An asparagine in a loop of the target, a polyhydroxyalkanoic acid system protein from Bdellovibrionota, gathers hydrogen bonds from the starting design, an 83-residue helical minibinder. All structures and binding effects here are computed predictions, not experimental measurements.

Target sequence: MPAYSRRVEVPGKSSEELYQVVSSDIDRMLAKSSIGNFKIDRDPVRKEVRVSSSMFSATLLCQNGVLSLDGKLSLLAAPFRSKIDEGIDRWLQRHFQGIKKA

Starting binder: SRERLRSVYRRLRREAERTGDPGLFRIVRLVREVLEGPSEEAIRRVFAAVMATMPYVDDPRIRQILFDLMDVLNAMFNELRAQ

Modelled complex:
């Protein structure tokens, strides 16, 4: 099973601030993707968002100054990993690049 | 399963006929090939066509049909590999 992970440093943001961004935007991000029929499981205590579908699963963990994303693709979806990965990278960069992007 | 695929096939065919969208008709033809003879190659062809078409589909009902199709294709693909 192909796996991927991302670690994004977001200096000056608390786990709660990161969680608020991820939790509030994840369903919109997924609705614009080519991946559908997903479940989102939000854990505000652990500052964690889990996404699952038949094609794709991911865990986004929000820590002080750090967002960690760990995901897996189904065997059928695996050849399209780079396309899915680009969408996730754009989403992360849009929201977590800080002042330089503004 | 093949019964789930046939159900999704009918839903997609109705939308293709309603809209006249050649991309949807292409997917319909490829799904019929899977229904006539399931194989990993036939399933991959449908999945690739869906991935190529999805960015240009705005209608949420059609998008949902295509999502359901990918779910069924994934299930069938895993069933074939388990044999």
């Amino acid at each position: 099973m192909p796996a991927y992970s991302r670690r994004v440093e977001v200096p000056g943001k608390s786990s709660e601030e990161l969680y608020q961004v991820v939790s509030s935007d994840i369903d919109r991000m997924l609705a614009k993707s080519s991946i559908g029929n997903f479940k989102i499981d939000r854990d505000p205590v652990r500052k964690e968002v889990r996404v699952s579908s038949s094609m794709f699963s991911a865990t986004l963990l929000c820590q002080n100054g750090v967002l960690s994303l760990d995901g897996k693709l189904s065997l059928l979806a695996a050849p399209f990993r780079s396309k899915i990965d680009e969408g996730i990278d754009r989403w992360l960069q849009r929201h977590f690049q800080g002042i330089k992007k503004a | 399963s093949r019964e789930r695929l046939r159900s999704v096939y009918r839903r997609l065919r109705r939308e293709a006929e309603r809209t006249g969208d050649p991309g949807l008709f292409r997917i319909v033809r490829l799904v019929r090939e899977v229904l006539e003879g399931p194989s990993e190659e036939a399933i991959r062809r449908v999945f690739a066509a869906v991935m190529a078409t999805m960015p240009y589909v705005d209608d949420p009902r059609i998008r949902q049909i295509l999502f359901d199709l990918m779910d069924v294709l994934n299930a069938m693909f895993n069933e074939l590999r388990a044999q």

That asparagine is target Asn37, and its partners are Gln64, Asp68 and Asp71 in binder helix 4. Binder helix 3 faces a more hydrophobic surface, formed by target Met55, Leu76, Ala77 and Phe80. Every substitution below is made in the binder, on the running best.

The first variant is Phe67→Ile, in helix 4, where the ring lies against target Ser34, Ile35 and Gly36. Weaker binding is computed for it. No reliable pose emerges, so contacts cannot explain the loss, and the starting design stays.

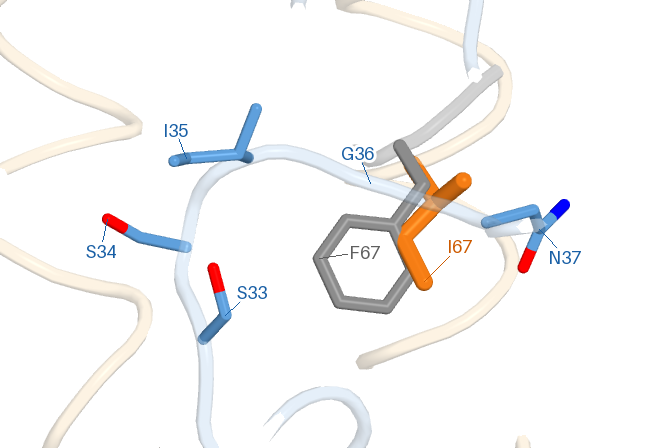
Phe67→Ile beside target Ser33 to Asn37, with the old side chain gray, the new one orange and target residues blue. Dashes in these pictures mark polar contacts in a single prediction; a bond that most other predictions lack is treated as absent in the text.

Phe67→Leu replaces the same ring on the same loop. This binder is predicted to underperform the running best. Leucine rests on target Gly36 and Asn37, binder Met70 reaches target Ile35, and binder Asp71 stops packing against Asn37. A branched aliphatic group may fit this loop less comfortably than a flat ring.

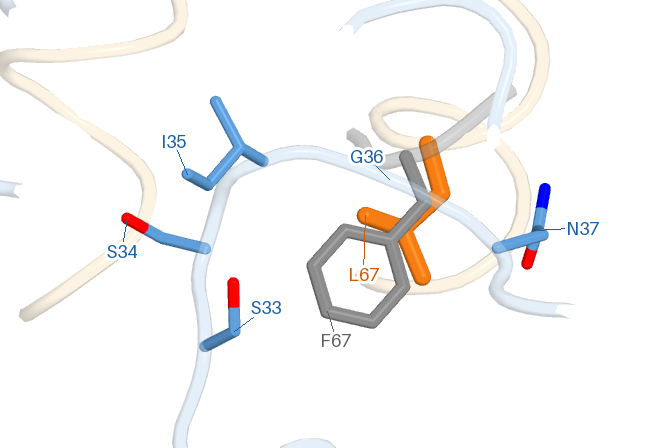
Phe67→Leu beside target Ser33 to Asn37.

Arg81→Leu changes a residue near the end of helix 4 that leans on target Leu75. Predicted affinity stands above that of the running best, and Leu81 is carried forward. It meets the same Leu75, plausibly as a better hydrophobic partner than charged arginine. Elsewhere, binder Met70 gains target Gly36, while binder Phe67 and Asp71 lose their packing against target Ser34 and Asn37, respectively.

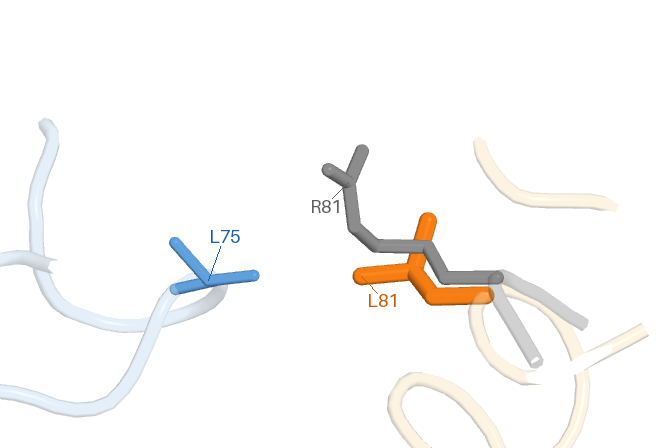
Arg81→Leu with target Leu75.

Phe67→Gly removes the ring, which now lies on target Gly36 and Asn37. Binding is computed to be tighter, and Gly67 joins Leu81 in the running best. Glycine only grazes those residues, but binder Met51 gains a backbone hydrogen bond to target Ser34. Binder Asn74 meets target Leu76 while giving up its bond to the backbone of target Ser54. Although glycine usually costs helix stability, the vacated space may let the loop settle closer.

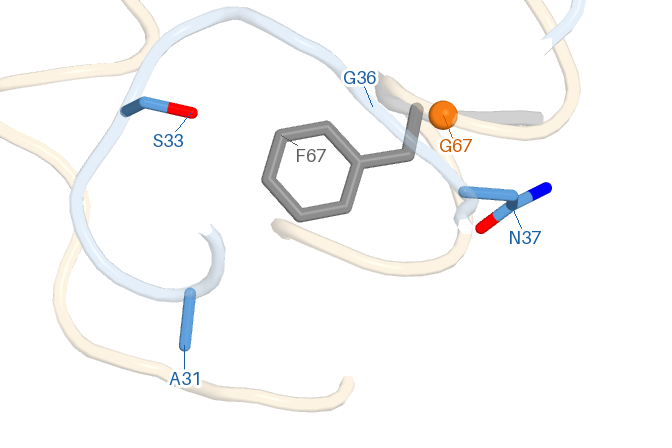
Phe67→Gly with target Ala31, Ser33, Gly36 and Asn37.

Arg44→Asp reverses a charge in helix 3, where arginine only brushes target Leu76 and Pro79. This binder is predicted to fall far short of the running best. It has no dependable pose, so the cause is unclear, but sparse contact evidently does not make a position free to change.

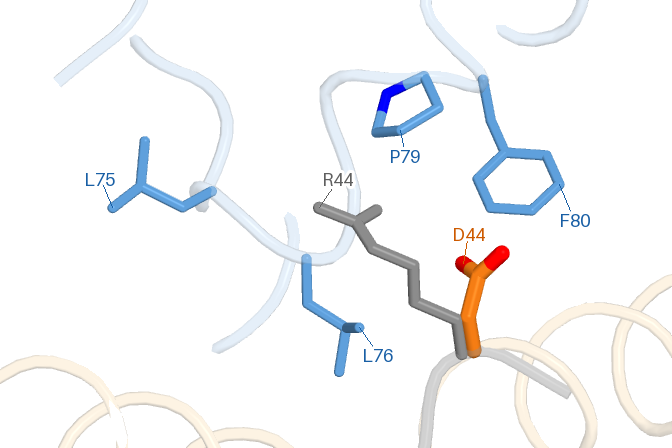
Arg44→Asp, laid onto the earlier design's pose, with target Leu75, Leu76, Pro79 and Phe80.

Pro55→Ala alters a helix 3 residue in glancing contact with target Lys32 and Ser34. Modelled affinity stands far below that of the running best. Alanine still skims Ser34, but binder Met51 loses its backbone bond there and its packing against target Met55, and binder Asn74 loses its bond to target Ser74. The effect may be indirect, through a shift in how the helices sit.

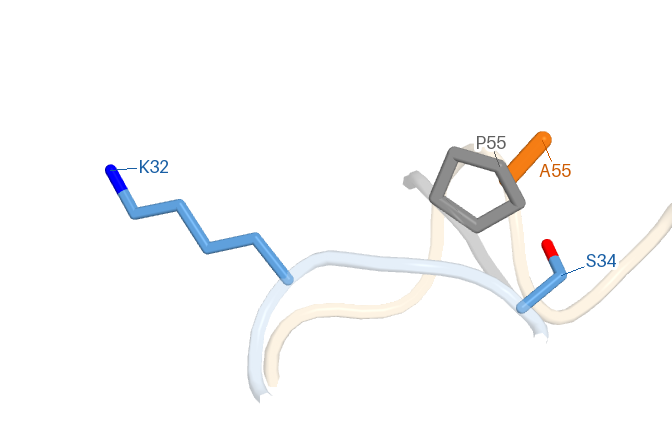
Pro55→Ala with target Lys32 and Ser34.

Arg63→Ser shortens a helix 4 side chain that hydrogen-bonds to the backbone of target Ala31 and Ser33 and lies along Lys32. Weaker binding is computed. Serine makes no lasting contact, and binder Met51 loses its bond to target Ser34, although binder Arg44 now engages target Leu75 and Pro79. Serine may be too short to cover this edge of the site.

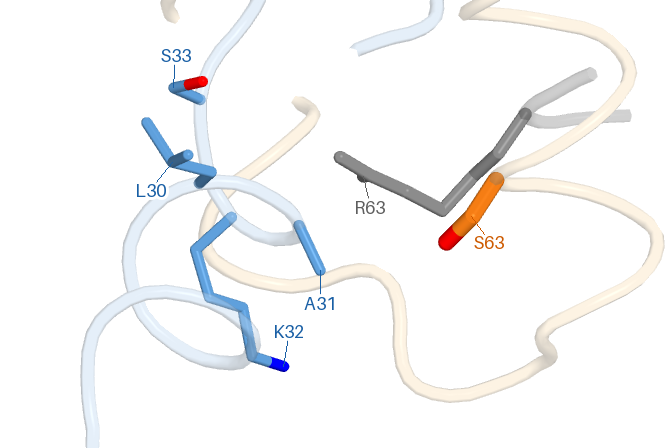
Arg63→Ser beside target Leu30 to Ser33.

Asp71→Glu lengthens the helix 4 carboxylate that bridges target Asn37 and Ser54 by hydrogen bonds. This binder is expected to underperform the running best. Glutamate bonds to Asn37 and rests against it, but lets go of Ser54. With charge unchanged, the likely problem is reach: the extra methylene misplaces the bridging group.

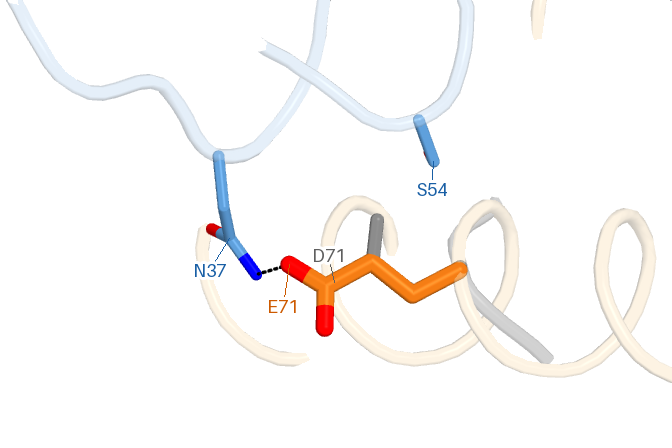
Asp71→Glu with target Asn37 and Ser54.

Arg63→Gln again replaces the arginine that holds the backbone of target Ala31 and Ser33. Predicted affinity stands about level with that of the running best, which keeps Arg63. Glutamine hardly reaches target Ala31 and Lys32, while binder Arg44 gains target Leu75 and Pro79, and binder Val50 gains target Ser34. Serine and glutamine both forfeit arginine's hydrogen bonds, so those bonds alone cannot explain serine's penalty. Side-chain length or repacking nearby may make the difference.

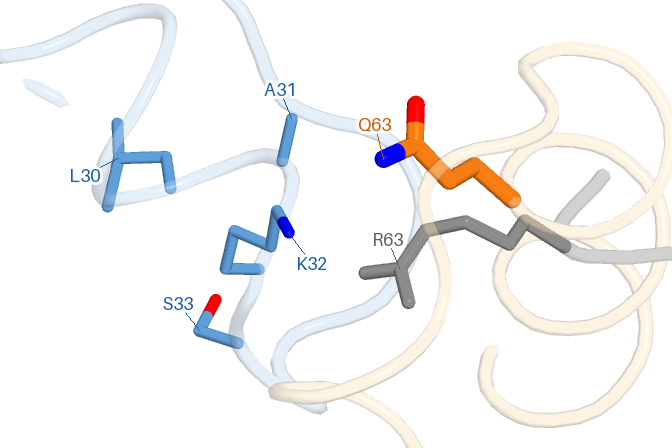
Arg63→Gln beside target Leu30 to Ser33.

Gly67→Arg puts a long, charged side chain where glycine scarcely meets target Gly36 and Asn37. Much weaker binding is computed. Arginine packs against both, and target Ile35 now contacts it along with binder Phe47, Met51 and Met54. Binder Met51, however, loses target Ser34 and Met55. The bulk probably pushes the loop into a poorer arrangement, so added contacts need not mean a better interface.

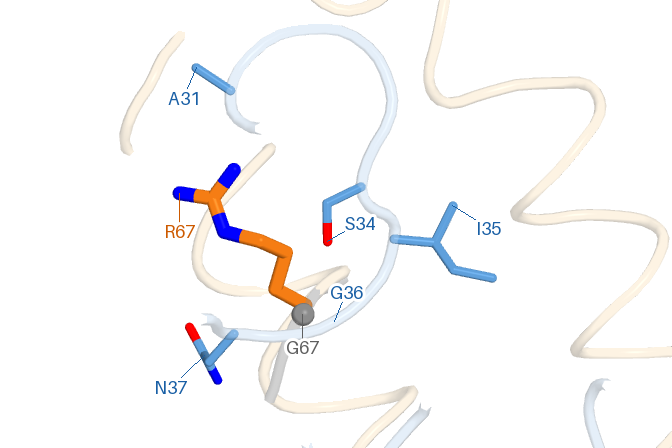
Gly67→Arg with target Ala31 and Ser34 to Asn37.

Phe47→Ala removes the helix 3 ring nestled among target Met55, Leu76, Ala77 and Phe80. This binder is predicted to underperform the running best. Alanine reaches only Leu76, and binder Met51 also parts from target Met55. A methyl group presumably leaves too much of this hydrophobic patch uncovered.

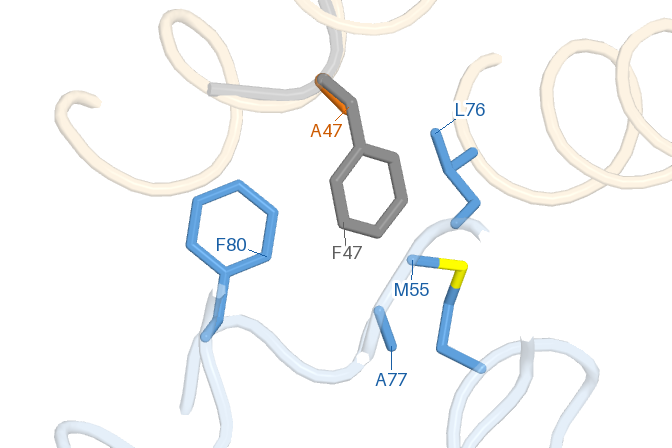
Phe47→Ala with target Met55, Leu76, Ala77 and Phe80.

Phe47→Glu offers the same patch a carboxylate in place of the ring. Computed affinity stands far below that of the running best. Glutamate touches target Leu76 and Phe80, covering more than alanine does, yet its penalty is larger. The probable extra cost is stripping water from a charge among nonpolar neighbours.

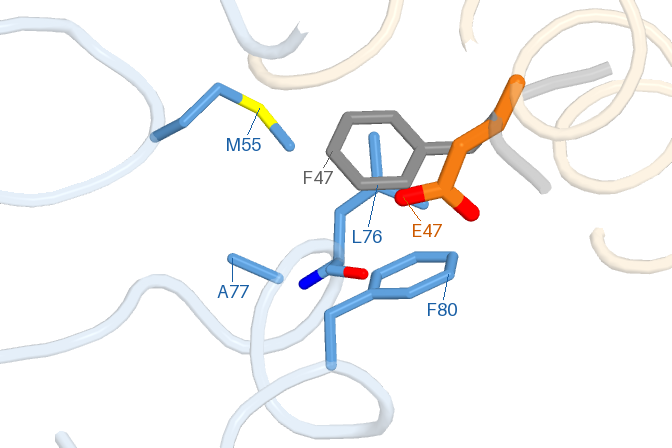
Phe47→Glu with target Met55, Leu76, Ala77 and Phe80.

Asn74→Gly deletes a helix 4 amide that hydrogen-bonds to target Ser74 and sits against target Ser54 and Leu76. Binding is computed to be far weaker. Only a faint touch on Leu76 remains at this position. Glycine here seems to sacrifice a well-placed polar group, and it may also loosen the helix.

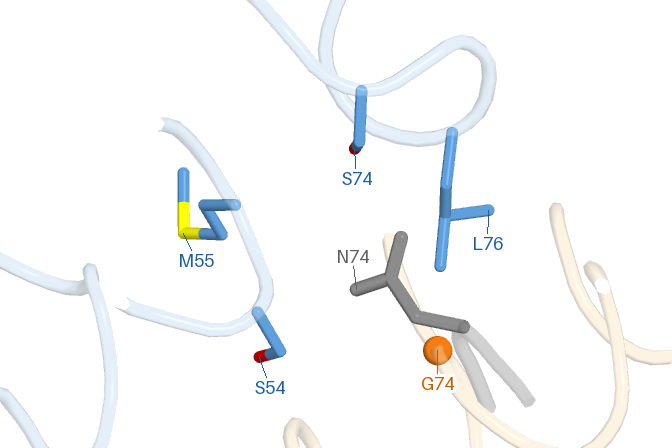
Binder Asn74→Gly with target Ser54, Met55, Ser74 and Leu76.

Asp71→Gln places a longer, neutral side chain at the bridge between target Asn37 and Ser54. This binder is predicted to trail the running best by a wide margin. Like glutamate, glutamine keeps the bond to Asn37 and loses Ser54. Its larger penalty suggests that negative charge matters here as well as length.

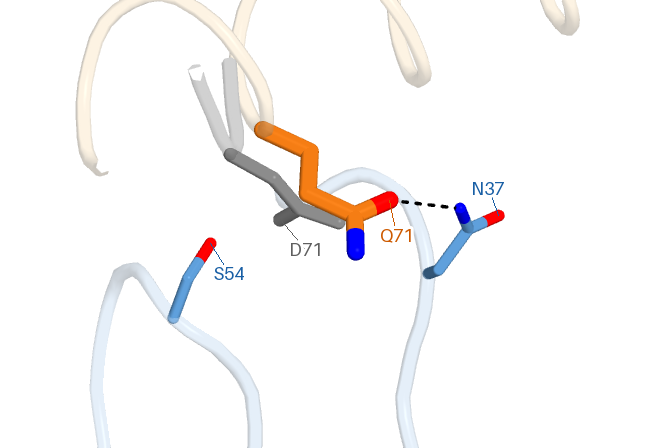
Asp71→Gln with target Asn37 and Ser54.

Met70→Leu changes a helix 4 residue lying against target Ile35 and Met55. Expected affinity stands below that of the running best. Leucine keeps Met55 but loses Ile35, perhaps because a shorter, branched side chain cannot extend as far toward that loop.

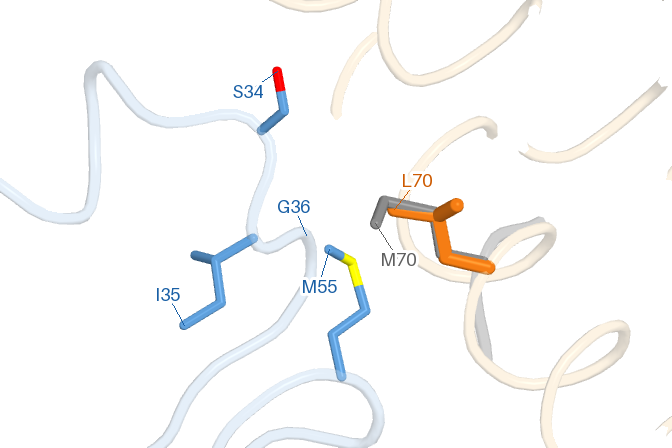
Met70→Leu with target Ser34, Ile35, Gly36 and Met55.

Pro55→Leu replaces the proline that skims target Lys32 and Ser34. Essentially unaltered binding is computed, and Pro55 stays. Leucine only brushes Ser34, and binder Arg44 gains target Leu76 and Pro79. Unlike alanine, leucine preserves the contacts of binder Met51, which suggests that some bulk matters more here than the proline ring itself.

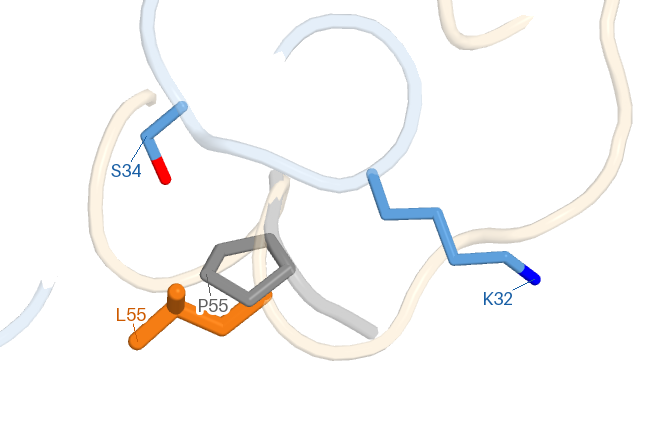
Pro55→Leu with target Lys32 and Ser34.

Met70→Gln exchanges the thioether resting on target Ile35 and Met55 for an amide of similar reach. This binder is predicted to outbind the running best, and Gln70 is kept. Glutamine trades that packing for hydrogen bonds to the backbone of target Ser34 and Gly36. Binder Arg63 adds a bond to the backbone of target Ile35, binder Gly67 gains a backbone bond with target Asn37, and binder Pro55 settles against target Ser34. The amide probably satisfies exposed backbone groups and draws the loop in.

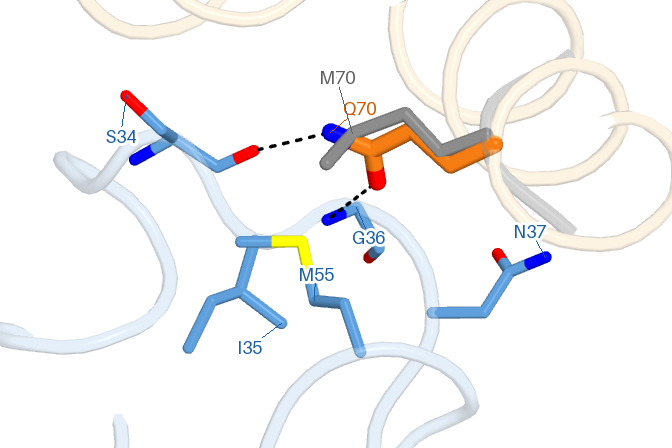
Met70→Gln with target Ser34 to Asn37 and Met55.

The best design overall carries Phe67→Gly + Met70→Gln + Arg81→Leu. It is predicted to bind far better than the start, and its interface is modelled with confidence.

Final binder: SRERLRSVYRRLRREAERTGDPGLFRIVRLVREVLEGPSEEAIRRVFAAVMATMPYVDDPRIRQILGDLQDVLNAMFNELLAQ

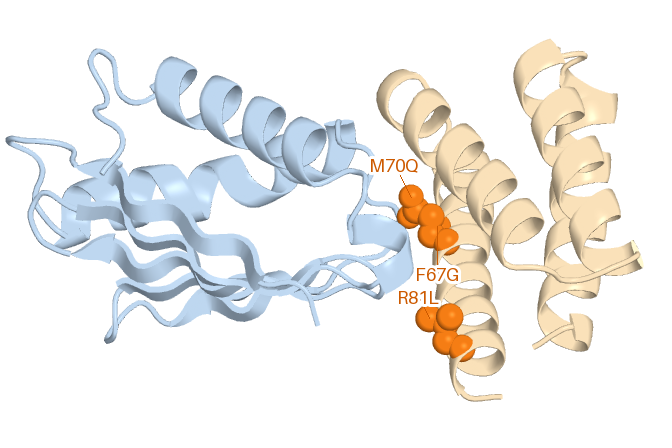
The whole final complex, with the target pale blue, the binder pale orange and the side chains that differ from the start as orange spheres.

The predictions favor a binder that meets each part of this target with matching chemistry. On the hydrophobic side, binder Phe47 covers target Met55, Leu76, Ala77 and Phe80, flanked by binder Ile43, Met51 and Phe77, which are not varied here. Leucine is preferred to arginine at binder position 81, although its packing against target Leu75 is not among the final contacts.

Along the target loop from Ser34 to Asn37, the predictions favor room and hydrogen bonds: glycine at binder position 67 and glutamine at 70. The short, charged binder Asp71 should bridge target Asn37 and Ser54, and binder Asn74 should keep its amide for target Ser74. At the edges, binder position 63 accepts arginine or glutamine, and 55 accepts proline or leucine.

For predicted affinity, the things to avoid in the binder are acidic residues at 44 or 47, bulk at 67, leucine at 70, a longer side chain at 71, and very small residues at 47, 55, 63 or 74.